The target is a lipocalin-like domain-containing protein from Flavobacterium: MKYFFFLLLFGLSLNLAAQECDYAEKFTDSLGTYKSTKDYVISEKNFAGKSSYIFFKLINSSGTPILNFQSIQKSADFIKATCFDGNSKLYLQLENGKIITLIHDTDESCGTMVRIEEENKYSRYLAGNFLFLTGSIEDLKSSPISLLRVKSVTEITDFIVKKEFVSELTGKTYQPSVYFMNYLKCIED

The starting design is a 91-residue minibinder: MSEAIRELAEYLRKLKSEDFKKLLEIVYANGGVSIAFMLYRVRSRPPEEVVEVARGNARPAIRLLEENIDDHPELRSVFRELISLFKGFLR

A model of the two together, with the target as the first chain:
């Protein structure tokens, strides 16, 4: 009876981990398996008619782990362009004191702006793929993050990473500080 | 490909603003940020500027729409048409 009860609890724990990986894409071709998670809200700021959003998505492209960073800004005012280039980086400060650096994977990528007539606003979208350095994934699995620093071509911007918040955009609750602890397993081989 | 993007753009531009807004809300709520922004760009930019972003989002767009079509009967015809249009990018 004891071993039967323990085996049932152990099996349920393993299944819960598998059920948390909600993929936007998952397929296999001649180069290998491609997996990408759905977008996760990391930061959301709404103030005085202006909005700023940051999203993460995790990708495994034929064995290469990638962090996809997306930023959306909305404003009635013009939003100046921002770009990533070969020197661009993300810095993640862990609660354990370590700082993890991710490097941009391409030369230059600039934000795109559109007019949203329905809201009488501009929206600017900036995205970039960032590569993990050796040892970074293990470190990110071991501790929550507390701060995100985005180094773009023209500026460095810091974002406090909250333990939990409810997104006005999606209506869902997010726990961005533990994002990597919860989801890096989804892009392992 | 130039035909697929023009058909997608034409369809998105003729959608009523309230239907387009509701579509975007569903896409955001289901983790489709790049899909939502692609829909904005295709609706507002010349088709020749957005063919590659539409192609890159076609697979995840189809999957998201198929996963949610039964939960949103008020937009079923929109979902069905968009799935068909996005499949044109995979041929």
């Amino acid at each position: 009876m004891k071993y039967f009860f323990f085996l049932l609890l152990f099996g349920l724990s393993l299944n819960l981990a598998a059920q948390e990986c909600d993929y936007a894409e998952k397929f296999t071709d001649s180069l290998g398996t491609y997996k990408s998670t759905k977008d996760y809200v990391i930061s959301e700021k709404n103030f005085a008619g202006k909005s700023s959003y940051i999203f993460f998505k995790l990708i495994n492209s034929s064995g290469t782990p990638i962090l996809n960073f997306q930023s959306i800004q909305k404003s009635a005012d013009f939003i100046k362009a921002t770009c990533f280039d070969g020197n661009s980086k993300l810095y993640l400060q862990l609660e354990n004191g370590k700082i993890i650096t991710l490097i941009h994977d391409t030369d230059e990528s600039c934000g795109t702006m559109v007019r949203i007539e329905e809201e009488n606003k501009y929206s600017r979208y900036l995205a970039g793929n960032f590569l993990f350095l050796t040892g970074s994934i293990e470190d990110l699995k071991s501790s929550p993050i507390s701060l995100l620093r985005v180094k773009s071509v023209t500026e460095i911007t810091d974002f406090i990473v909250k333990k939990e918040f409810v997104s006005e955009l999606t209506g869902k609750t997010y726990q961005p500080s533990v994002y990597f602890m919860n989801y890096l397993k989804c892009i392992e081989d | 490909m130039s035909e697929a993007i023009r058909e997608l753009a034409e369809y998105l531009r003729k959608l009523k603003s309230e239907d387009f807004k509701k579509l975007l809300e569903i896409v955001y709520a289901n983790g489709g940020v790049s899909i939502a922004f692609m829909l904005y760009r295709v609706r507002s930019r010349p088709p020749e500027e957005v063919v590659e972003v539409a192609r890159g989002n076609a697979r995840p767009a189809i999957r998201l729409l198929e996963e949610n079509i039964d939960d949103h009967p008020e937009l079923r015809s929109v979902f069905r048409e968009l799935i068909s249009l996005f499949k044109g990018f995979l041929r």

The site lies mainly on the target's β-strands. The binder's third helix sets Val33 against target Asp39 and Phe55, and Phe37 against target Thr112, Val114 and Tyr125. Its second helix meets the loop around target Leu169, while its fourth reaches target Glu25 and Lys38. Every structure and outcome here is computed; none is measured.

## Variant 1: position 59

With glutamate in place of Arg59, predicted binding is far inferior to that of the parent sequence, meaning the best design so far. In the fourth helix, Arg59 rests against target Glu25 and Phe27. The variant has no reliable pose, perhaps because the mutation brings negative charges together.

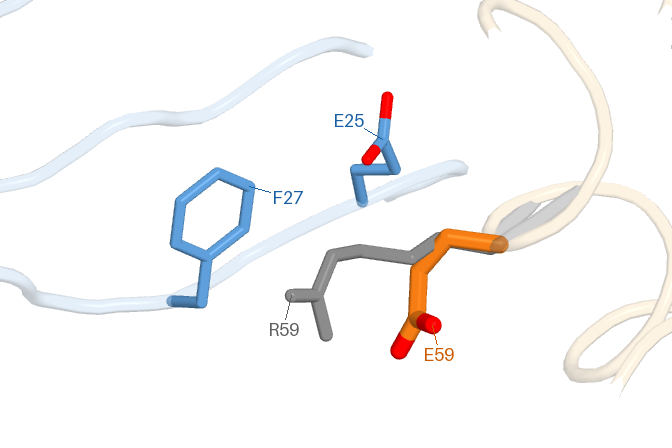
Glutamate (orange) in place of Arg59 (gray), overlaid on the parent pose, with target Glu25 and Phe27 (blue). Only one of the repeated predictions is pictured each time, with dashes for its possible hydrogen bonds; only those that persist from model to model count as bonds in the text.

## Variant 2: position 33

In silico, proline in place of Val33 should lower affinity sharply. The backbone of Val33 hydrogen-bonds to target Asp39. Proline lacks an amide hydrogen and probably forfeits that bond, although the variant's placement is uncertain.

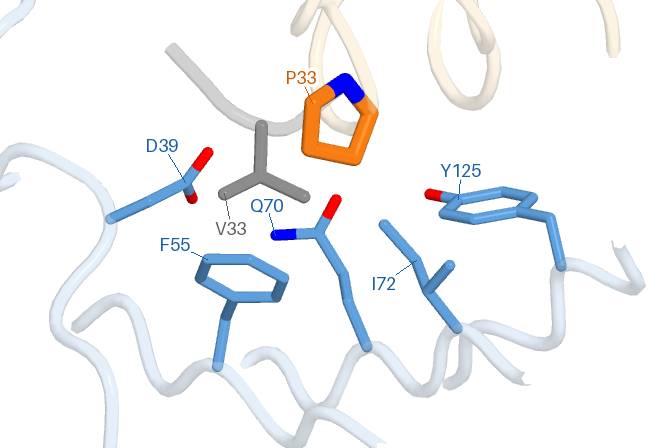
Proline in place of Val33, with target Asp39, Phe55 and Gln70.

## Variant 3: position 37

Swapped into the parent sequence, arginine in place of Phe37 severely impairs modelled binding. No convincing complex emerges. The phenyl ring covers target Thr112, Val114 and Tyr125, a largely nonpolar patch where burying a charge is plausibly costly.

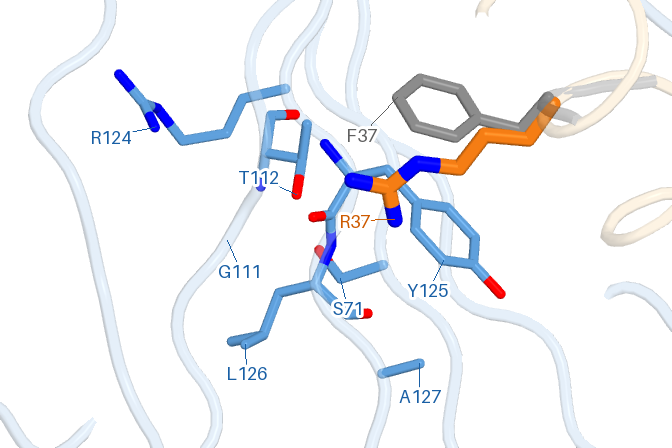
Arginine in place of Phe37, on the parent pose, with target Thr112 and Tyr125.

## Variant 4: position 29

With glutamate in place of Ala29, the binder is expected to bind far more loosely. Ala29, in the second helix, makes a backbone hydrogen bond to target Lys172. Such a close approach may leave little room for glutamate, though no dependable pose confirms this.

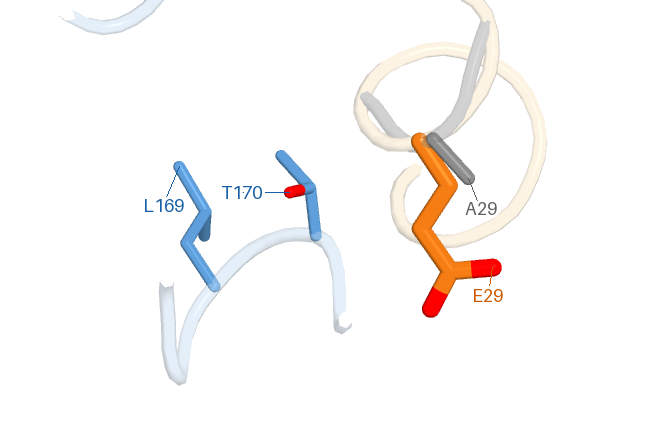
Glutamate in place of Ala29, on the parent pose, with target Leu169 and Thr170.

## Variant 5: position 29

Set against the parent sequence, tyrosine in place of Ala29 gives far inferior predicted binding. Again the binder cannot be placed reliably. Tyrosine is neutral, which suggests that size matters beside target Lys172.

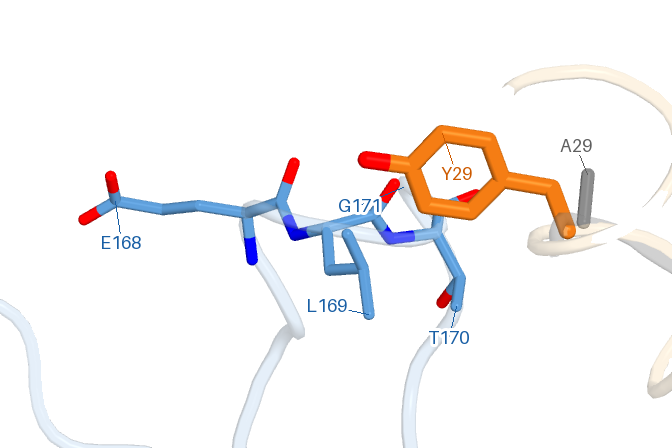
Tyrosine in place of Ala29, on the parent pose, with target Glu168 through Gly171.

## Variant 6: positions 33 and 37

In silico, alanine in place of Val33 with valine in place of Phe37 should greatly lower affinity. Both mutations shrink side chains, possibly thinning the packing against target Phe55 and Tyr125. The pose is unresolved, and neither mutation can be blamed alone.

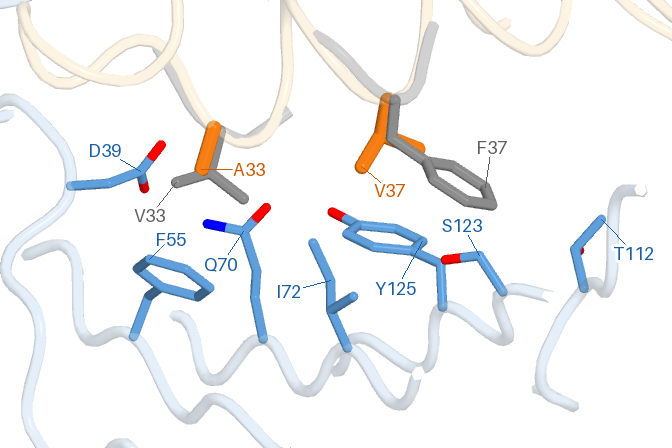
Alanine and valine in place of Val33 and Phe37, on the parent pose, with target Phe55 and Tyr125.

## Variant 7: positions 37 and 40

Introducing isoleucine in place of Phe37 and phenylalanine in place of Tyr40 strongly impairs computed binding. One reshapes the side chain facing target Tyr125; the other removes a hydroxyl from the ring against target Ile116. No trustworthy pose shows which matters more.

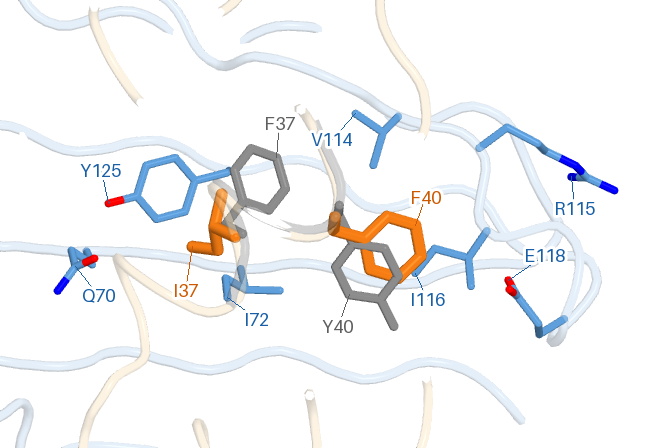
Isoleucine and phenylalanine in place of Phe37 and Tyr40, on the parent pose, with target Ile116 and Tyr125.

## Variant 8: position 41

With glutamine in place of Arg41, the binder is predicted to bind tighter. In the third helix, arginine leans on target Thr112, whereas glutamine only grazes target Thr112 and Val114. These contacts do not explain the gain, though a neutral residue may suit this uncharged patch. The mutation is carried forward.

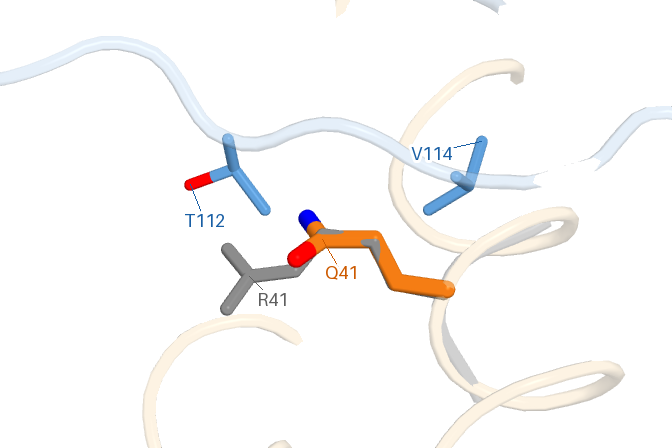
Glutamine in place of Arg41, with target Thr112 and Val114.

## Variant 9: positions 25 and 44

The variant with lysine in place of binder Glu25 and tyrosine in place of Ser44 is superior to its parent in predicted binding. Lys25 brushes target Leu169 and Thr170, where glutamate has no lasting contact. Serine scarcely reaches target Val114, but tyrosine lies against target Ile116 and Glu118, hydrogen-bonding to the latter.

Elsewhere, second-helix packing grows while the fourth helix sheds some contacts. Tyrosine's reach is a plausible explanation, but the mutations are not tested separately. Both are kept.

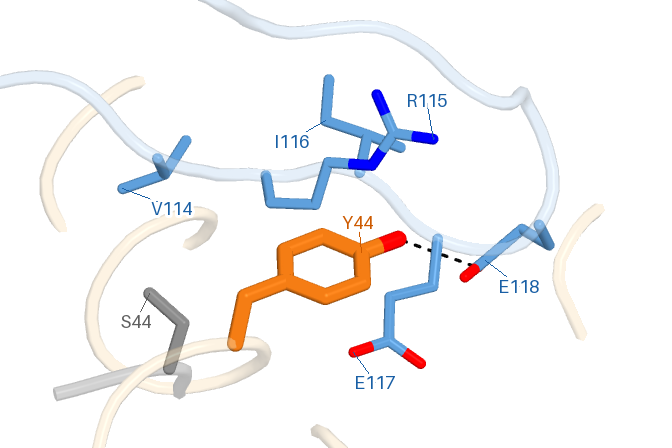
Tyrosine in place of Ser44, with target Val114, Ile116 and Glu118.

## Variant 10: position 40

In silico, glutamate in place of Tyr40 should raise affinity. Packing against target Ile116 gives way to a salt bridge with target Lys74. Binder Lys21 also pairs with target Glu119, while binder Arg59 loses a bridge to target Glu25. The new charge pairs apparently outweigh the losses, and Glu40 joins the parent sequence.

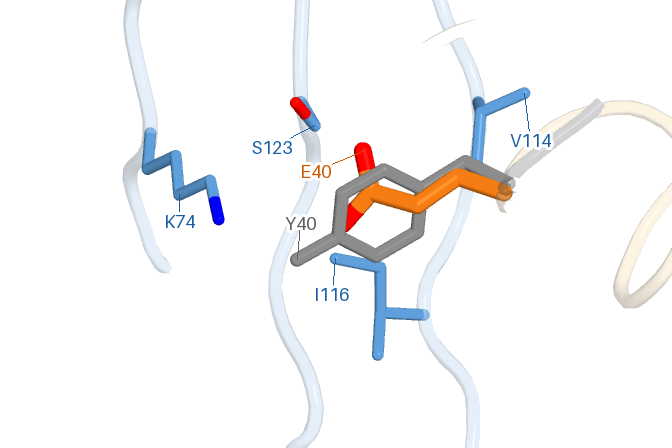
Glutamate in place of Tyr40, with target Lys74 and Ile116.

## Variant 11: position 28

Swapped into the second helix, tryptophan in place of Tyr28 impairs modelled binding. Tyrosine nestles against target Phe55, Ile72 and Leu169. Tryptophan keeps these and adds target Tyr53 and Lys74, but binder Val33 and Gln41 lose packing against target Gln70 and Val114, respectively. The larger ring may shift the binder unfavorably despite its added contacts.

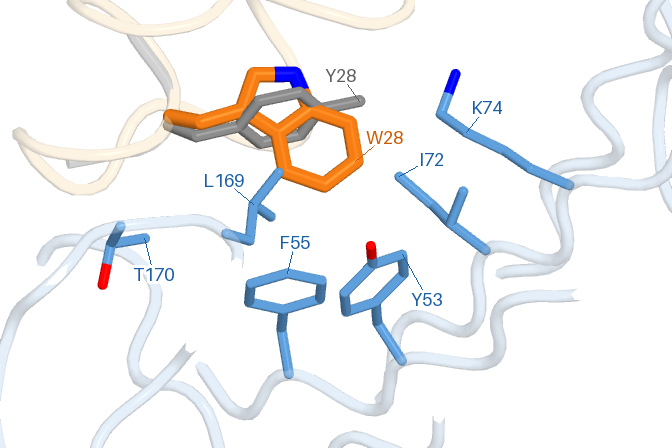
Tryptophan in place of Tyr28, with target Tyr53, Phe55, Ile72 and Leu169.

## Variant 12: position 33

With alanine in place of Val33, the binder is expected to bind about as before. Alanine loses contact with target Gln70 but retains the backbone hydrogen bond to target Asp39 and packing against target Asp39 and Phe55. In this background, that seems sufficient. The parent sequence keeps valine.

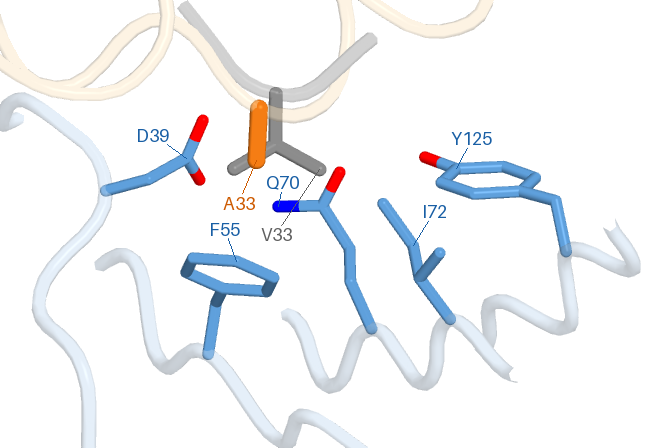
Alanine in place of Val33, with target Asp39, Phe55 and Gln70.

## Variant 13: position 29

Compared with the parent sequence, valine in place of Ala29 gives inferior computed binding. Both residues touch target Thr170 and hydrogen-bond through the backbone to target Lys172, but binder Tyr28 now loses target Phe55. Even modest bulk here may disturb neighboring packing.

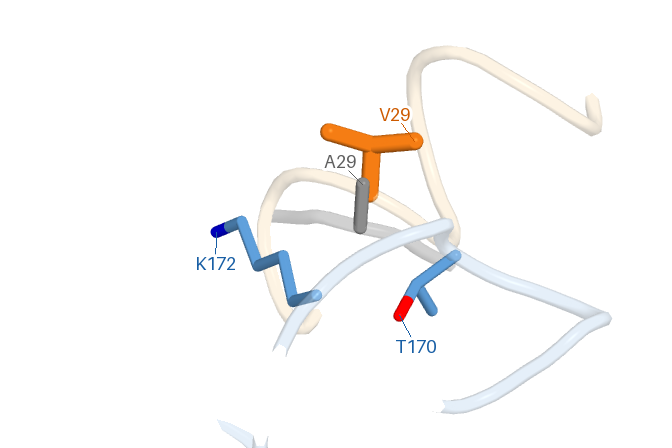
Valine in place of Ala29, with target Thr170 and Lys172.

## Variant 14: positions 37 and 44

In silico, threonine in place of Phe37 with leucine in place of Tyr44 should leave affinity about unchanged. Threonine retains only target Tyr125 from the ring's patch, and leucine trades target Arg115, Ile116 and Glu118 for Val114. The salt bridges of binder Lys21 and Glu40 also disappear. New hydrogen bonds, from binder Gln41 to target Thr112 and binder Arg63 to the backbone of target Tyr23, may compensate. Neither mutation is kept.

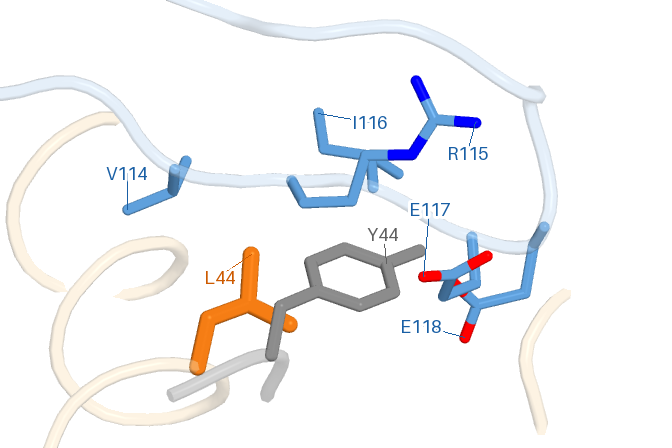
Leucine in place of Tyr44, with target Val114, Ile116 and Glu118.

## Variant 15: position 60

Swapped into the fourth helix, valine in place of Pro60 does not appreciably alter predicted binding. Valine sits against target Glu25, which proline only skims, but nonpolar contact with a charged residue may be worth little. Proline stays.

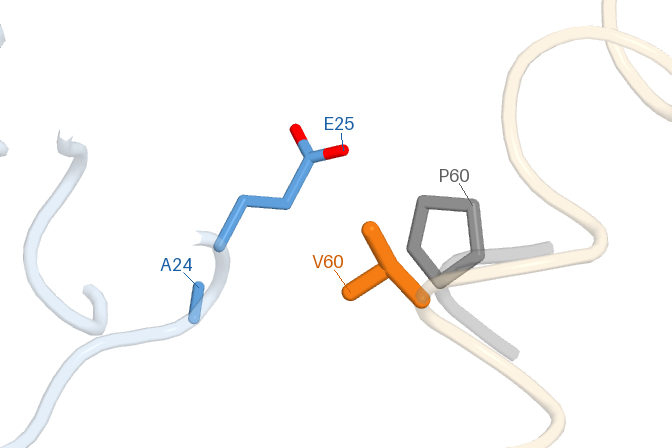
Valine in place of Pro60, with target Ala24 and Glu25.

## Variant 16: positions 30 and 34

With glycine in place of Asn30 and glutamate in place of Ser34, the binder is predicted to bind tighter. Before and after, position 30 in the second helix only brushes target Lys38, and position 34 in the third lightly meets target Asp39, Gln70 and Tyr125. The contacts explain neither the gain nor which mutation supplies it. Both are carried forward.

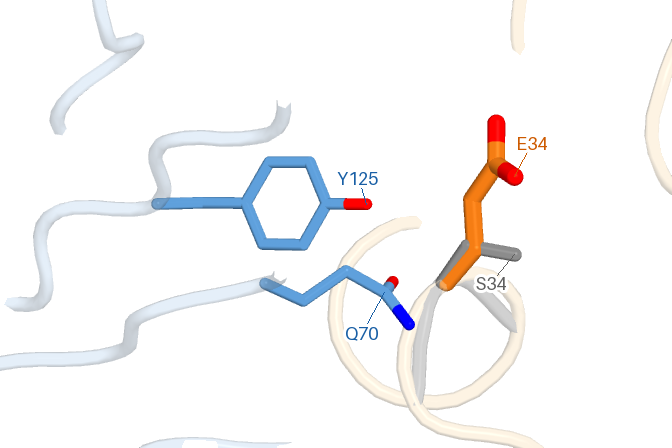
Glutamate in place of Ser34, with target Gln70 and Tyr125.

## Variant 17: position 37

The variant with tyrosine in place of Phe37 is practically indistinguishable from its parent in modelled binding. The ring still covers target Val114 and Tyr125, and adds hydrogen bonds to target Thr112 and the backbone of target Met113. These may merely repay the cost of stripping water from the hydroxyl. Phenylalanine stays.

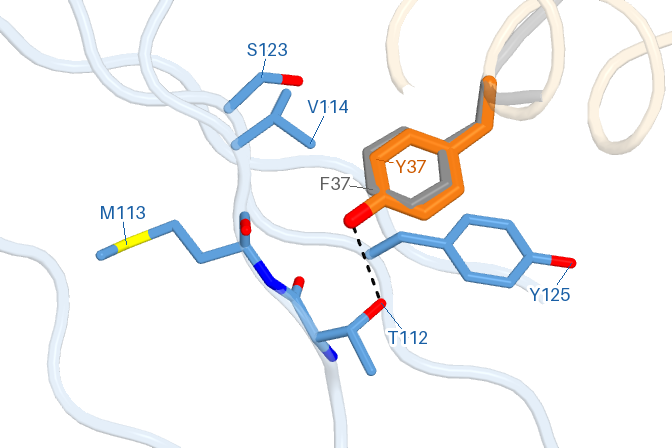
Tyrosine in place of Phe37, with target Thr112, Met113, Val114 and Tyr125.

## What the target wants

Variant 16 ranks best overall, with predicted binding far better than the start. It carries Lys25, Gly30, Glu34, Glu40, Gln41 and Tyr44.

Its sequence is: MSEAIRELAEYLRKLKSEDFKKLLKIVYAGGGVEIAFMLEQVRYRPPEEVVEVARGNARPAIRLLEENIDDHPELRSVFRELISLFKGFLR

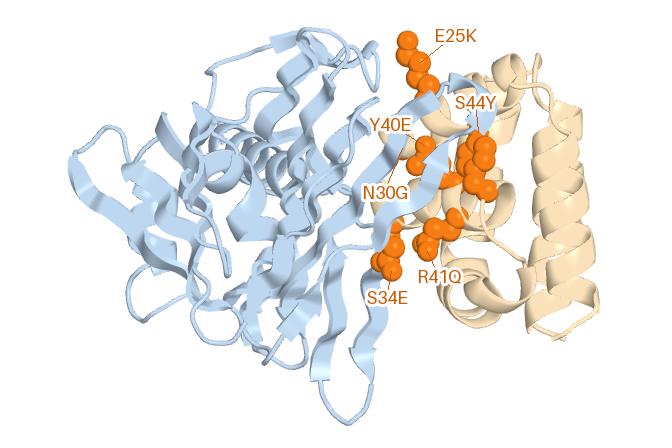
The final complex, with the target pale blue, the binder pale orange and side chains that differ from the start as orange spheres.

The predictions favor a close backbone approach, with binder Gly31 and Val33 hydrogen-bonded to target Asp39, and a small alanine at 29 beside target Lys172. Nonpolar packing surrounds this: binder Tyr28 against target Phe55, Ile72 and Leu169, and phenylalanine or tyrosine at 37 over target Val114 and Tyr125. In the improved background, alanine at 33 is tolerated, as is threonine at 37 together with leucine at 44.

Further along the third helix, they favor glutamate at 40 facing target Lys74, and glutamine over arginine at 41. Binder Lys21, Arg43 and Glu67 complement target Glu119, Glu118 and Lys38, respectively. Binder Tyr44, reaching target Ile116 and Glu118, is favored jointly with Lys25, as Gly30 is with Glu34.

The predictions disfavor larger residues at binder position 29, tryptophan at 28, proline at 33, arginine at 37 and glutamate at 59. Added contacts alone are a poor guide; size and charge that fit each patch appear to matter more.